# Changes to an antibody Fv against a UPF0033 domain-containing protein

The target is a UPF0033 domain-containing protein from Sphingomonadaceae: MFVIDARGQPCPWPAVRLARALREAHPMIEIMADDPAAERELTAVAVAAGATIMRLPGELSLLFHVVAPGVVNTSFTPNG

The starting Fv, with heavy chain (HC) and light chain (LC) each numbered sequentially: VH: EVQLVESGGGLVQPGGSLRLSCAASGFTISDRPIHWVRQAPGKGLEWVGLIHTLIGVIIYDPKFQDRATISADNSKNTAYLQMNSLRAEDTAVYYCARLLRNYLRYWGQGTLVTVSS VL: DIQMTQSPSSLSASVGDRVTITCRASRDINNNLNWYQQKPGKAPKVLIYYTKKLAEGVPSRFSGSGSGTDYTLTISSLQPEDFATYYCLQALDIRYTFGQGTKVEIK

The two are predicted to dock like this:
């Protein structure tokens, strides 16, 4: 899994790094951030690339997983 | 304490099917993806696939995609690997594992599947 | 897919020896290389991630190096508990691929 540690980086840098990683065709990306605006900007980058993004619980920092659409074999409704 | 426990291994005839379970404790399986890795006796490790229940995605290695089905039941905190059309080459210990960052940190003890007449 | 080639397939060594195991990726994996140890009848245990970072509780006699396509695991002074099989893993792609393994045996 490709990991981006963007803690300590203000916007737009977490989003710029995610956009580069998505252009490099990484199938799944983990990104950490601590700028309060990062969730909105990372979500916009993922949507524009056709990727799926979700914030993961259980971390002090913002933690996200981003999945490129071309590597998913099966999608299903979460909690089902 | 994070723990993973595989079960459901055993002896099965060629062409048969088996469903393996990965029971998780110390975390909720929707919080992190669960990976399946196998190892044939005396051979190396082979990644089978993953389920990410929070996002709602499943990813397979292409060589298992037509014979394997990964699923989960969040109410039981358990992931599953169903294997169909089993062959002798599918004889292996099957592990489930969970990442920490980019590495598989937490592993179960494994469950042995033997495909033999 | 990213292929991983490990060398040697096996080696014999004595306690106190310096052991070196190499791993080559089919393309640049940008230091996304992990090392695992496995003892008979046990699950794999991570030793090193991101080429050279020691996992929690791993003794400092284990070290990793390399870049691009070429990576190395070194055990500076082999101990009795280090007789095991070692695997490299590319961690760039979530569809993980392992090297074929290196069995370290007592001489």
């Amino acid at each position: 899994m490709f990991v981006i540690d963007a803690r300590g980086q203000p916007c737009p840098w977490p989003a710029v790094r995610l956009a580069r990683a998505l252009r490099e065709a990484h199938p799944m990306i983990e990104i950490m951030a601590d700028d309060p605006a990062a969730e909105r900007e990372l979500t916009a980058v993922a949507v524009a690339a056709g990727a799926t993004i979700m914030r993961l619980p259980g971390e002090l920092s913002l933690l996200f997983h981003v999945v490129a659409p071309g590597v998913v074999n099966t999608s299903f409704t979460p909690n089902g | 304490e994070v723990q993973l426990v595989e079960s459901g291994g055993g002896l099965v005839q060629p062409g048969g099917s088996l469903r393996l379970s990965c029971a998780a404790s110390g975390f909720t399986i929707s919080d992190r993806p669960i990976h399946w890795v196998r190892q044939a006796p005396g051979k190396g490790l082979e990644w089978v696939g993953l389920i990410h229940t929070l996002i709602g995605v499943i990813i397979y290695d292409p060589k298992f995609q037509d014979r394997a089905t990964i699923s989960a039941d969040n109410s039981k905190n358990t992931a599953y690997l169903q294997m169909n059309s089993l062959r002798a080459e599918d004889t292996a210990v099957y592990y489930c594992a969970r990442l920490l960052r980019n590495y598989l940190r937490y592993w179960g003890q494994g469950t042995l599947v033997t495909v033999s007449s | 897919d990213i292929q991983m080639t490990q060398s040697p397939s096996s080696l014999s060594a004595s306690v106190g020896d310096r052991v070196t195991i190499t791993c080559r990726a089919s393309r640049d994996i940008n230091n996304n290389l992990n090392w695992y140890q496995q003892k008979p009848g046990k699950a794999p245990k991570v030793l090193i991630y991101y080429t050279k970072k020691l996992a929690e509780g791993v003794p400092s006699r284990f070290s990793g190096s390399g870049s691009g396509t070429d990576y190395t695991l070194t055990i500076s002074s082999l101990q009795p508990e280090d007789f095991a099989t070692y695997y490299c893993l590319q961690a760039l792609d979530i569809r993980y691929t392992f090297g074929q393994g290196t069995k370290v045996e007592i001489k």

All structures and effects here are computed predictions, not measurements.

## HC L99->N + HC R101->L + LC R95->Y

HC L99 rests on target M1, while HC R101 lies against target M32 and forms a salt bridge with E59. LC R95 grazes target P27 and V71.

These changes are predicted to make the Fv bind far worse. The mutant has no reliable pose, but losing both a hydrophobic contact and a charge pair is a plausible cause.

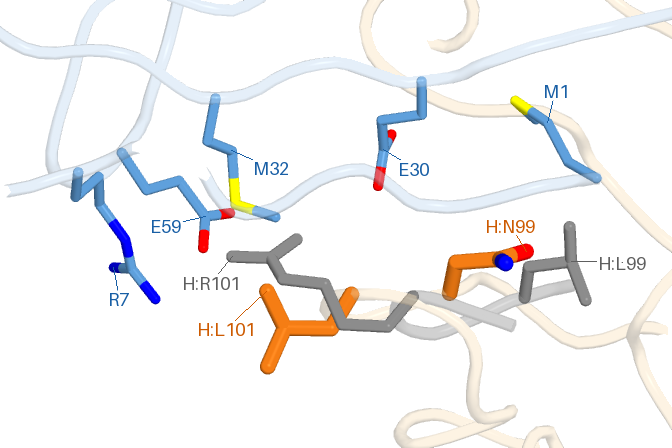
HC R101->L and HC L99->N near target M1, E30, M32 and E59, with old side chains gray, new ones orange and target residues blue. These views use one predicted model apiece and draw its polar contacts as dashes; the text goes by what most predictions agree on, which may be fewer bonds.

## HC V57->L + LC N30->T + LC L92->Y

HC V57 contacts target V72, LC N30 has no steady partner, and LC L92 sits against target F2 and H26.

The mutant's predicted affinity exceeds that of the start, so it becomes the working design. HC L57 lies on target N73, while LC T30 and Y92 both brush target H26. The backbone of HC G56 and I58 makes new hydrogen bonds to target N73 and T74, though HC contacts with target M28 and F76 disappear. A better-seated target loop may explain the gain, but no single change can be credited.

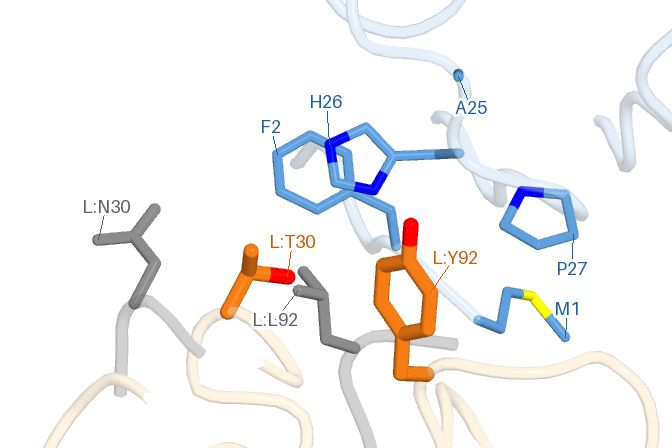
LC L92->Y and LC N30->T near target F2, A25, H26 and P27.

## HC R32->V + HC I55->W + HC I58->S

HC R32 touches target L56, hydrogen-bonds to the P57 backbone and pairs with E59. HC I55 covers target M54, H65 and V67, and HC I58 lies along the target's N73–S75 stretch.

Together the changes badly hurt predicted binding, leaving no dependable pose. Valine cannot replace arginine's polar bonds, and tryptophan may crowd the target's strands.

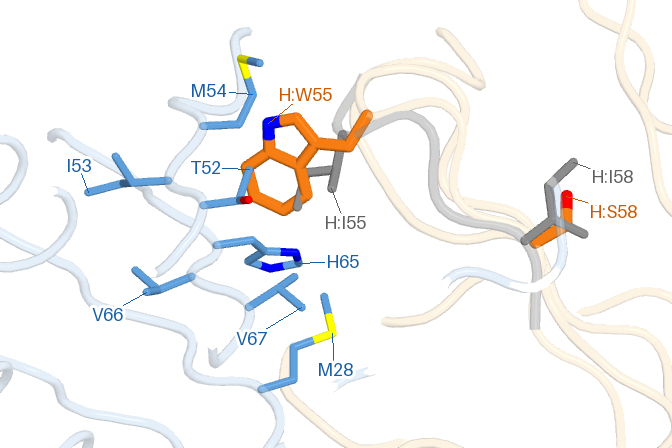
HC I55->W and HC I58->S, overlaid on the working design's pose, near target T52, M54, H65 and V67.

## HC L54->H + HC L57->W + HC I58->D

HC L54 leans on target M54 and L56, and HC L57 on target N73. HC I58 touches target S75 and hydrogen-bonds through its backbone to N73 and T74.

The mutant is expected to bind far worse than the working design. Its placement is uncertain, though adding polarity and bulk to this aliphatic stretch of CDR-H2 could spoil the fit.

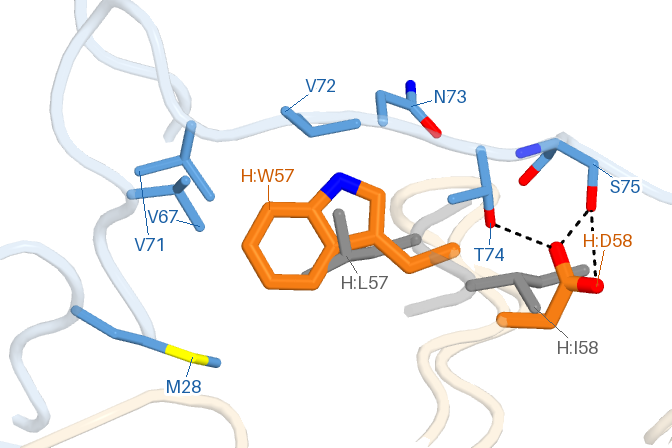
HC I58->D and HC L57->W near target V72, N73, T74 and S75.

## HC R32->Q + HC P33->V + HC I59->P

HC R32 holds the salt bridge to target E59, HC P33 meets target H65, and HC I59 skims target V72–T74.

Predicted affinity falls far below the working design's, and no convincing complex forms. This is another loss involving HC R32, suggesting its charge matters, although moving prolines in and out could also distort the loops.

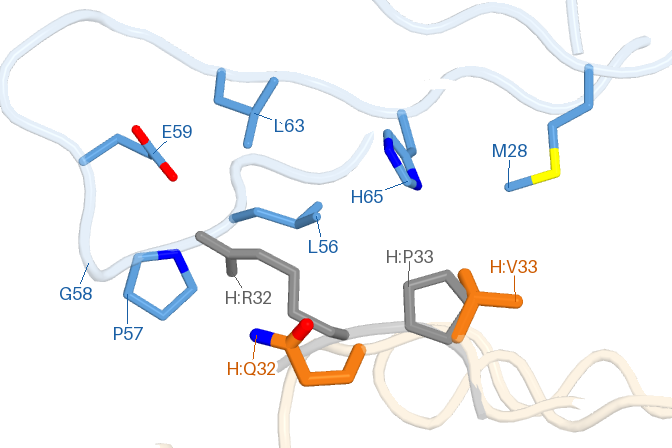
HC R32->Q and HC P33->V, overlaid on the working design's pose, near target L56, P57, E59 and H65.

## HC D31->T + LC N32->K + LC I94->R

HC D31 contacts target P57, LC N32 grazes target M1 and F2, and LC I94 touches target V71.

The combination is very damaging to modelled binding. The pose is unresolved, but the two new positive charges would probably face poorly suited, largely nonpolar surfaces.

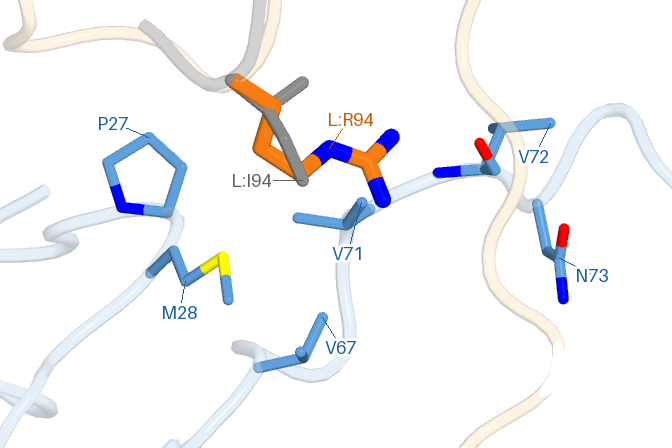
LC I94->R, overlaid on the working design's pose, near target P27, M28 and V71.

## HC G56->D + HC R101->Y + LC Y92->F

The HC G56 backbone hydrogen-bonds to target N73. HC R101 now pairs with target E30 and lies over V3 and M32, while LC Y92 brushes target M1 and A25–P27.

These changes leave the Fv predicted to bind much more weakly, without a settled pose. Removing HC R101 again sacrifices a salt bridge, and aspartate may not tolerate glycine's backbone geometry.

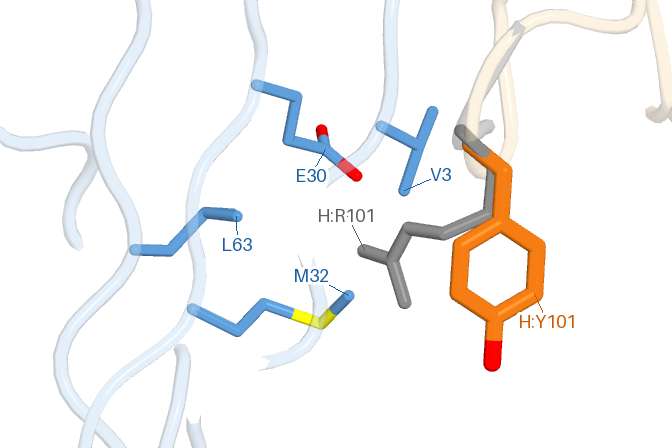
HC R101->Y, overlaid on the working design's pose, near target V3, E30 and M32.

## HC I55->M

HC I55 sits on target M54, H65 and V67.

Computed affinity with methionine exceeds the working design's, and the change is kept. HC M55 retains those partners and also reaches target T52, while HC Y60 picks up target S75. A longer, unbranched side chain probably adapts better to this strand surface.

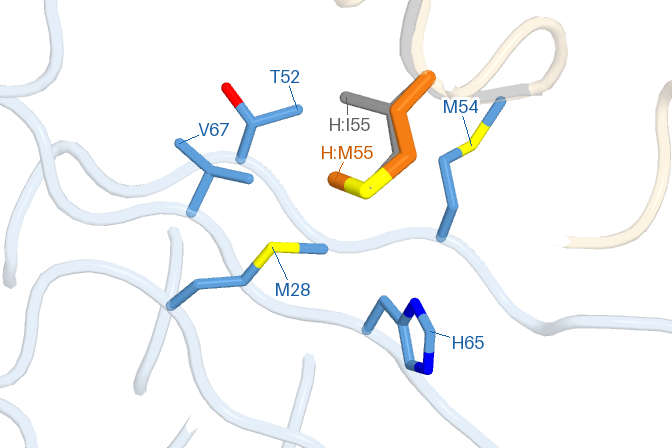
HC I55->M near target T52, M54, H65 and V67.

## LC A91->I + LC I94->W + LC Y96->I

LC A91 makes a backbone-to-backbone hydrogen bond with target M1, LC I94 contacts target M28, and LC Y96 just reaches target M1.

The changes hurt predicted binding. LC I91 keeps the backbone bond, LC W94 spreads over target M28, H65 and V67, and LC I96 has no steady contact. The pose shifts, however, and HC G56 and I58 lose their hydrogen bonds to target N73. Extra bulk in CDR-L3 may pry the HC out of position.

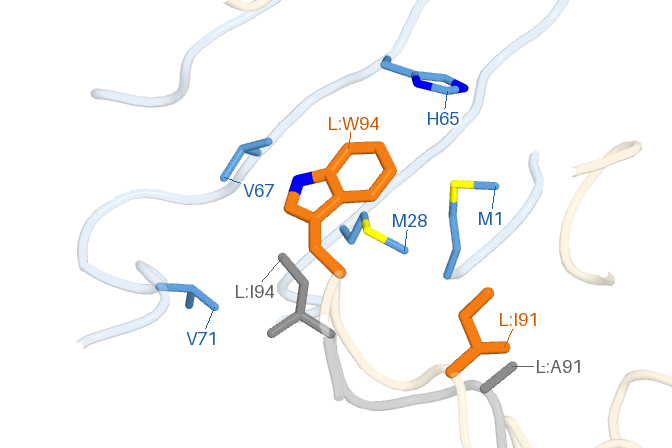
LC I94->W and LC A91->I near target M1, M28, H65 and V67.

## HC P33->L

HC P33 rests against target H65.

Leucine is predicted to make the Fv bind worse. It contacts target M28 instead, and neighboring HC R32 loses its contact with target L56. The compact proline probably both fits H65 and positions the arginine.

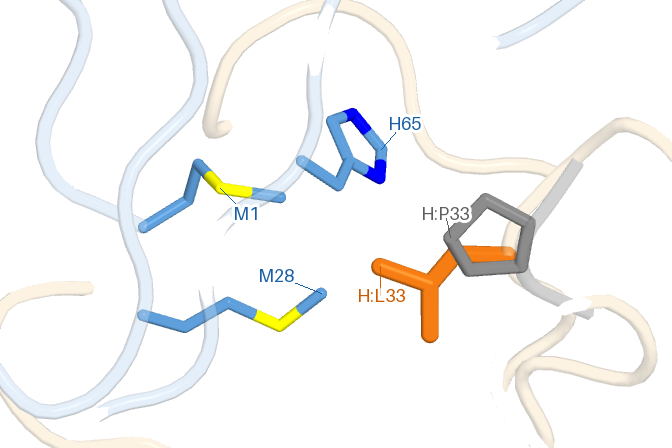
HC P33->L near target M1, M28 and H65.

## HC H52->K + HC M55->L + LC Y92->L

HC H52 hydrogen-bonds to target H65, HC M55 spans target T52, M54, H65 and V67, and LC Y92 touches target P27.

The mutant's predicted affinity trails the working design's by a wide margin, with no trustworthy pose. LC L92 was tolerated at the start, so suspicion falls more on the HC changes, particularly lysine replacing the histidine.

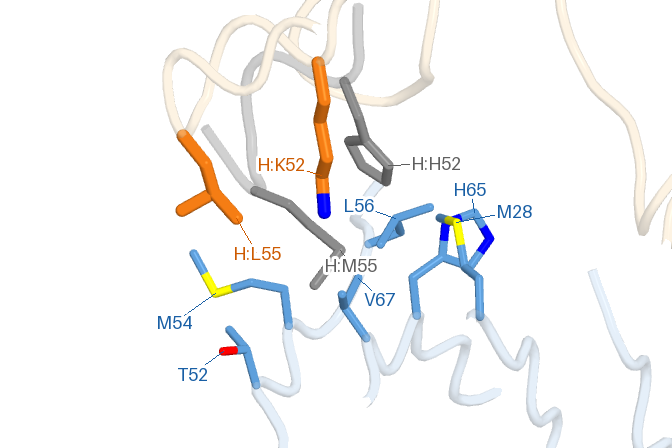
HC M55->L and HC H52->K, overlaid on the working design's pose, near target T52, M54, H65 and V67.

## HC D31->T + HC N102->G + LC N32->I

HC D31 contacts target P57, HC N102 lies on target M1 and V3, and LC N32 only grazes target M1 and F2.

The changes help predicted binding, and this mutant becomes the working design. HC T31 stays on target P57, HC G102 makes only light contact, and LC I32 settles onto target M1 and F2. HC H52 fits closer to target H65, and HC R101 regains target E59 while leaving V3. Isoleucine plausibly suits the greasy N-terminus where lysine may not have, though its contribution is not isolated.

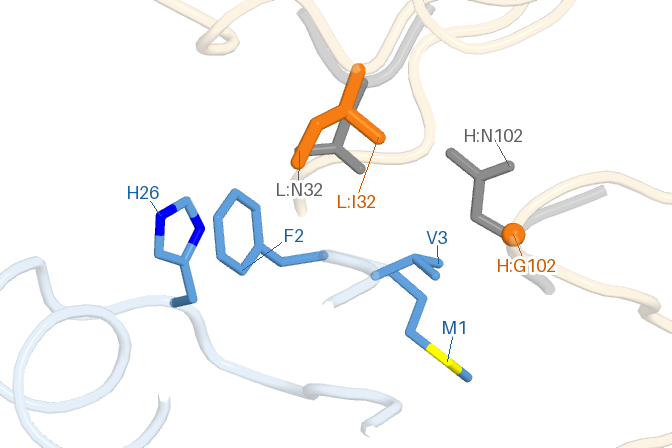
LC N32->I and HC N102->G near target M1, F2 and V3.

## HC L99->P

HC L99 contacts target M1.

With proline, the Fv is expected to bind about as well, and leucine stays. HC P99 hardly reaches M1, and HC R101 loses target E59 and approaches the like charge of target R7. The contacts do not explain why this costs so little.

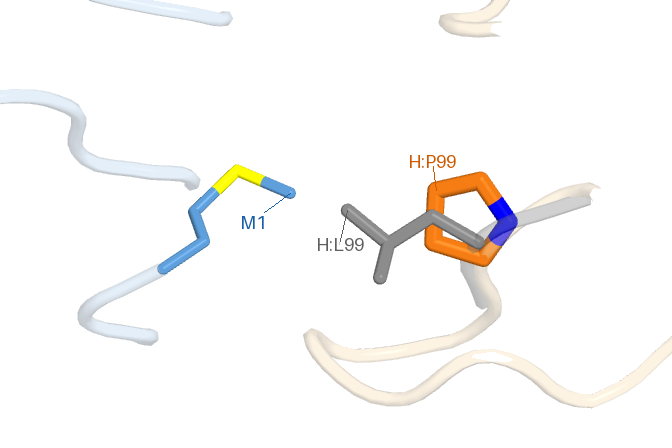
HC L99->P beside target M1.

## HC T31->I + LC I94->V + LC Y96->R

HC T31 touches target P57, LC I94 bridges target M28 and V71, and LC Y96 skims target M1.

Predicted affinity drops far below the working design's. Yet each new residue keeps its predecessor's partners, so the contacts offer no explanation. One possibility is that LC R96 is unfavorable near the target's positively charged amino terminus.

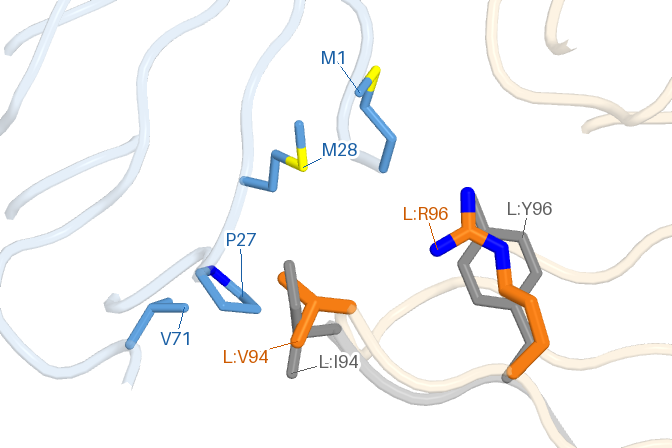
LC I94->V and LC Y96->R near target M1, M28 and V71.

## LC I94->A

LC I94 lies against target M28 and V71.

The change is roughly neutral for predicted binding and is not adopted. Alanine keeps M28 but loses V71, while LC Y92 gains target P27. Size seems dispensable here, making valine an unlikely cause of the previous loss.

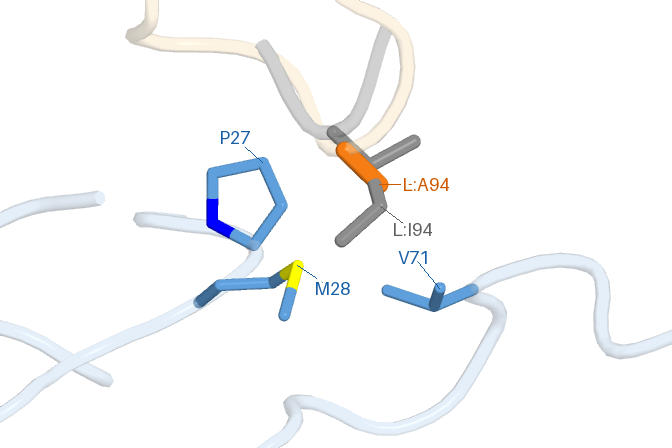
LC I94->A near target P27, M28 and V71.

## The final design

The best design carries HC D31->T + HC I55->M + HC V57->L + HC N102->G + LC N30->T + LC N32->I + LC L92->Y. It is predicted to bind far better than the start, with a confidently modelled interface.

Its sequence is: VH: EVQLVESGGGLVQPGGSLRLSCAASGFTISTRPIHWVRQAPGKGLEWVGLIHTLMGLIIYDPKFQDRATISADNSKNTAYLQMNSLRAEDTAVYYCARLLRGYLRYWGQGTLVTVSS VL: DIQMTQSPSSLSASVGDRVTITCRASRDITNILNWYQQKPGKAPKVLIYYTKKLAEGVPSRFSGSGSGTDYTLTISSLQPEDFATYYCLQAYDIRYTFGQGTKVEIK

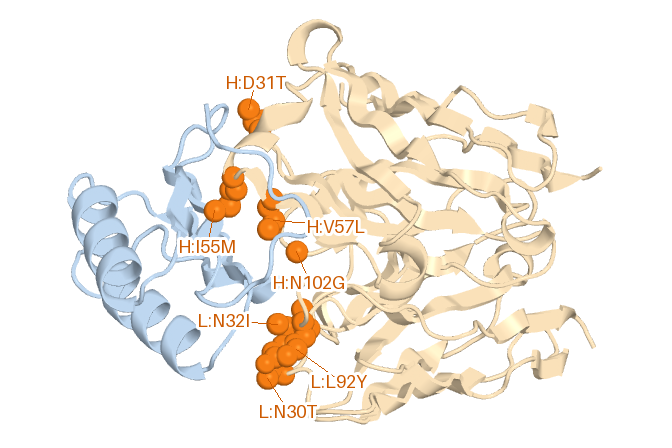
The final complex, with the target pale blue, the binder pale orange and side chains that differ from the start as orange spheres.

## What this target wants

The predictions favor nonpolar coverage of the target's strands around T52, M54, H65 and V67. The clearest evidence is for flexible methionine at HC 55 and proline at HC 33, alongside HC L54 and the hydrogen-bonding HC H52. They also favor keeping HC R32 and R101 opposite target E59 and E30, although both were only replaced in combinations.

The preferred pose has the HC G56–I58 backbone hydrogen-bonded to target N73 and T74, and the LC A91 backbone to target M1. A hydrophobic LC 32 appears to suit target M1 and F2, while LC 94 can be small and HC 99 tolerates proline.

The predictions argue against combinations that add tryptophan or charge to CDR-H2, bulk to CDR-L3, or positive charge at LC 32, 94 or 96.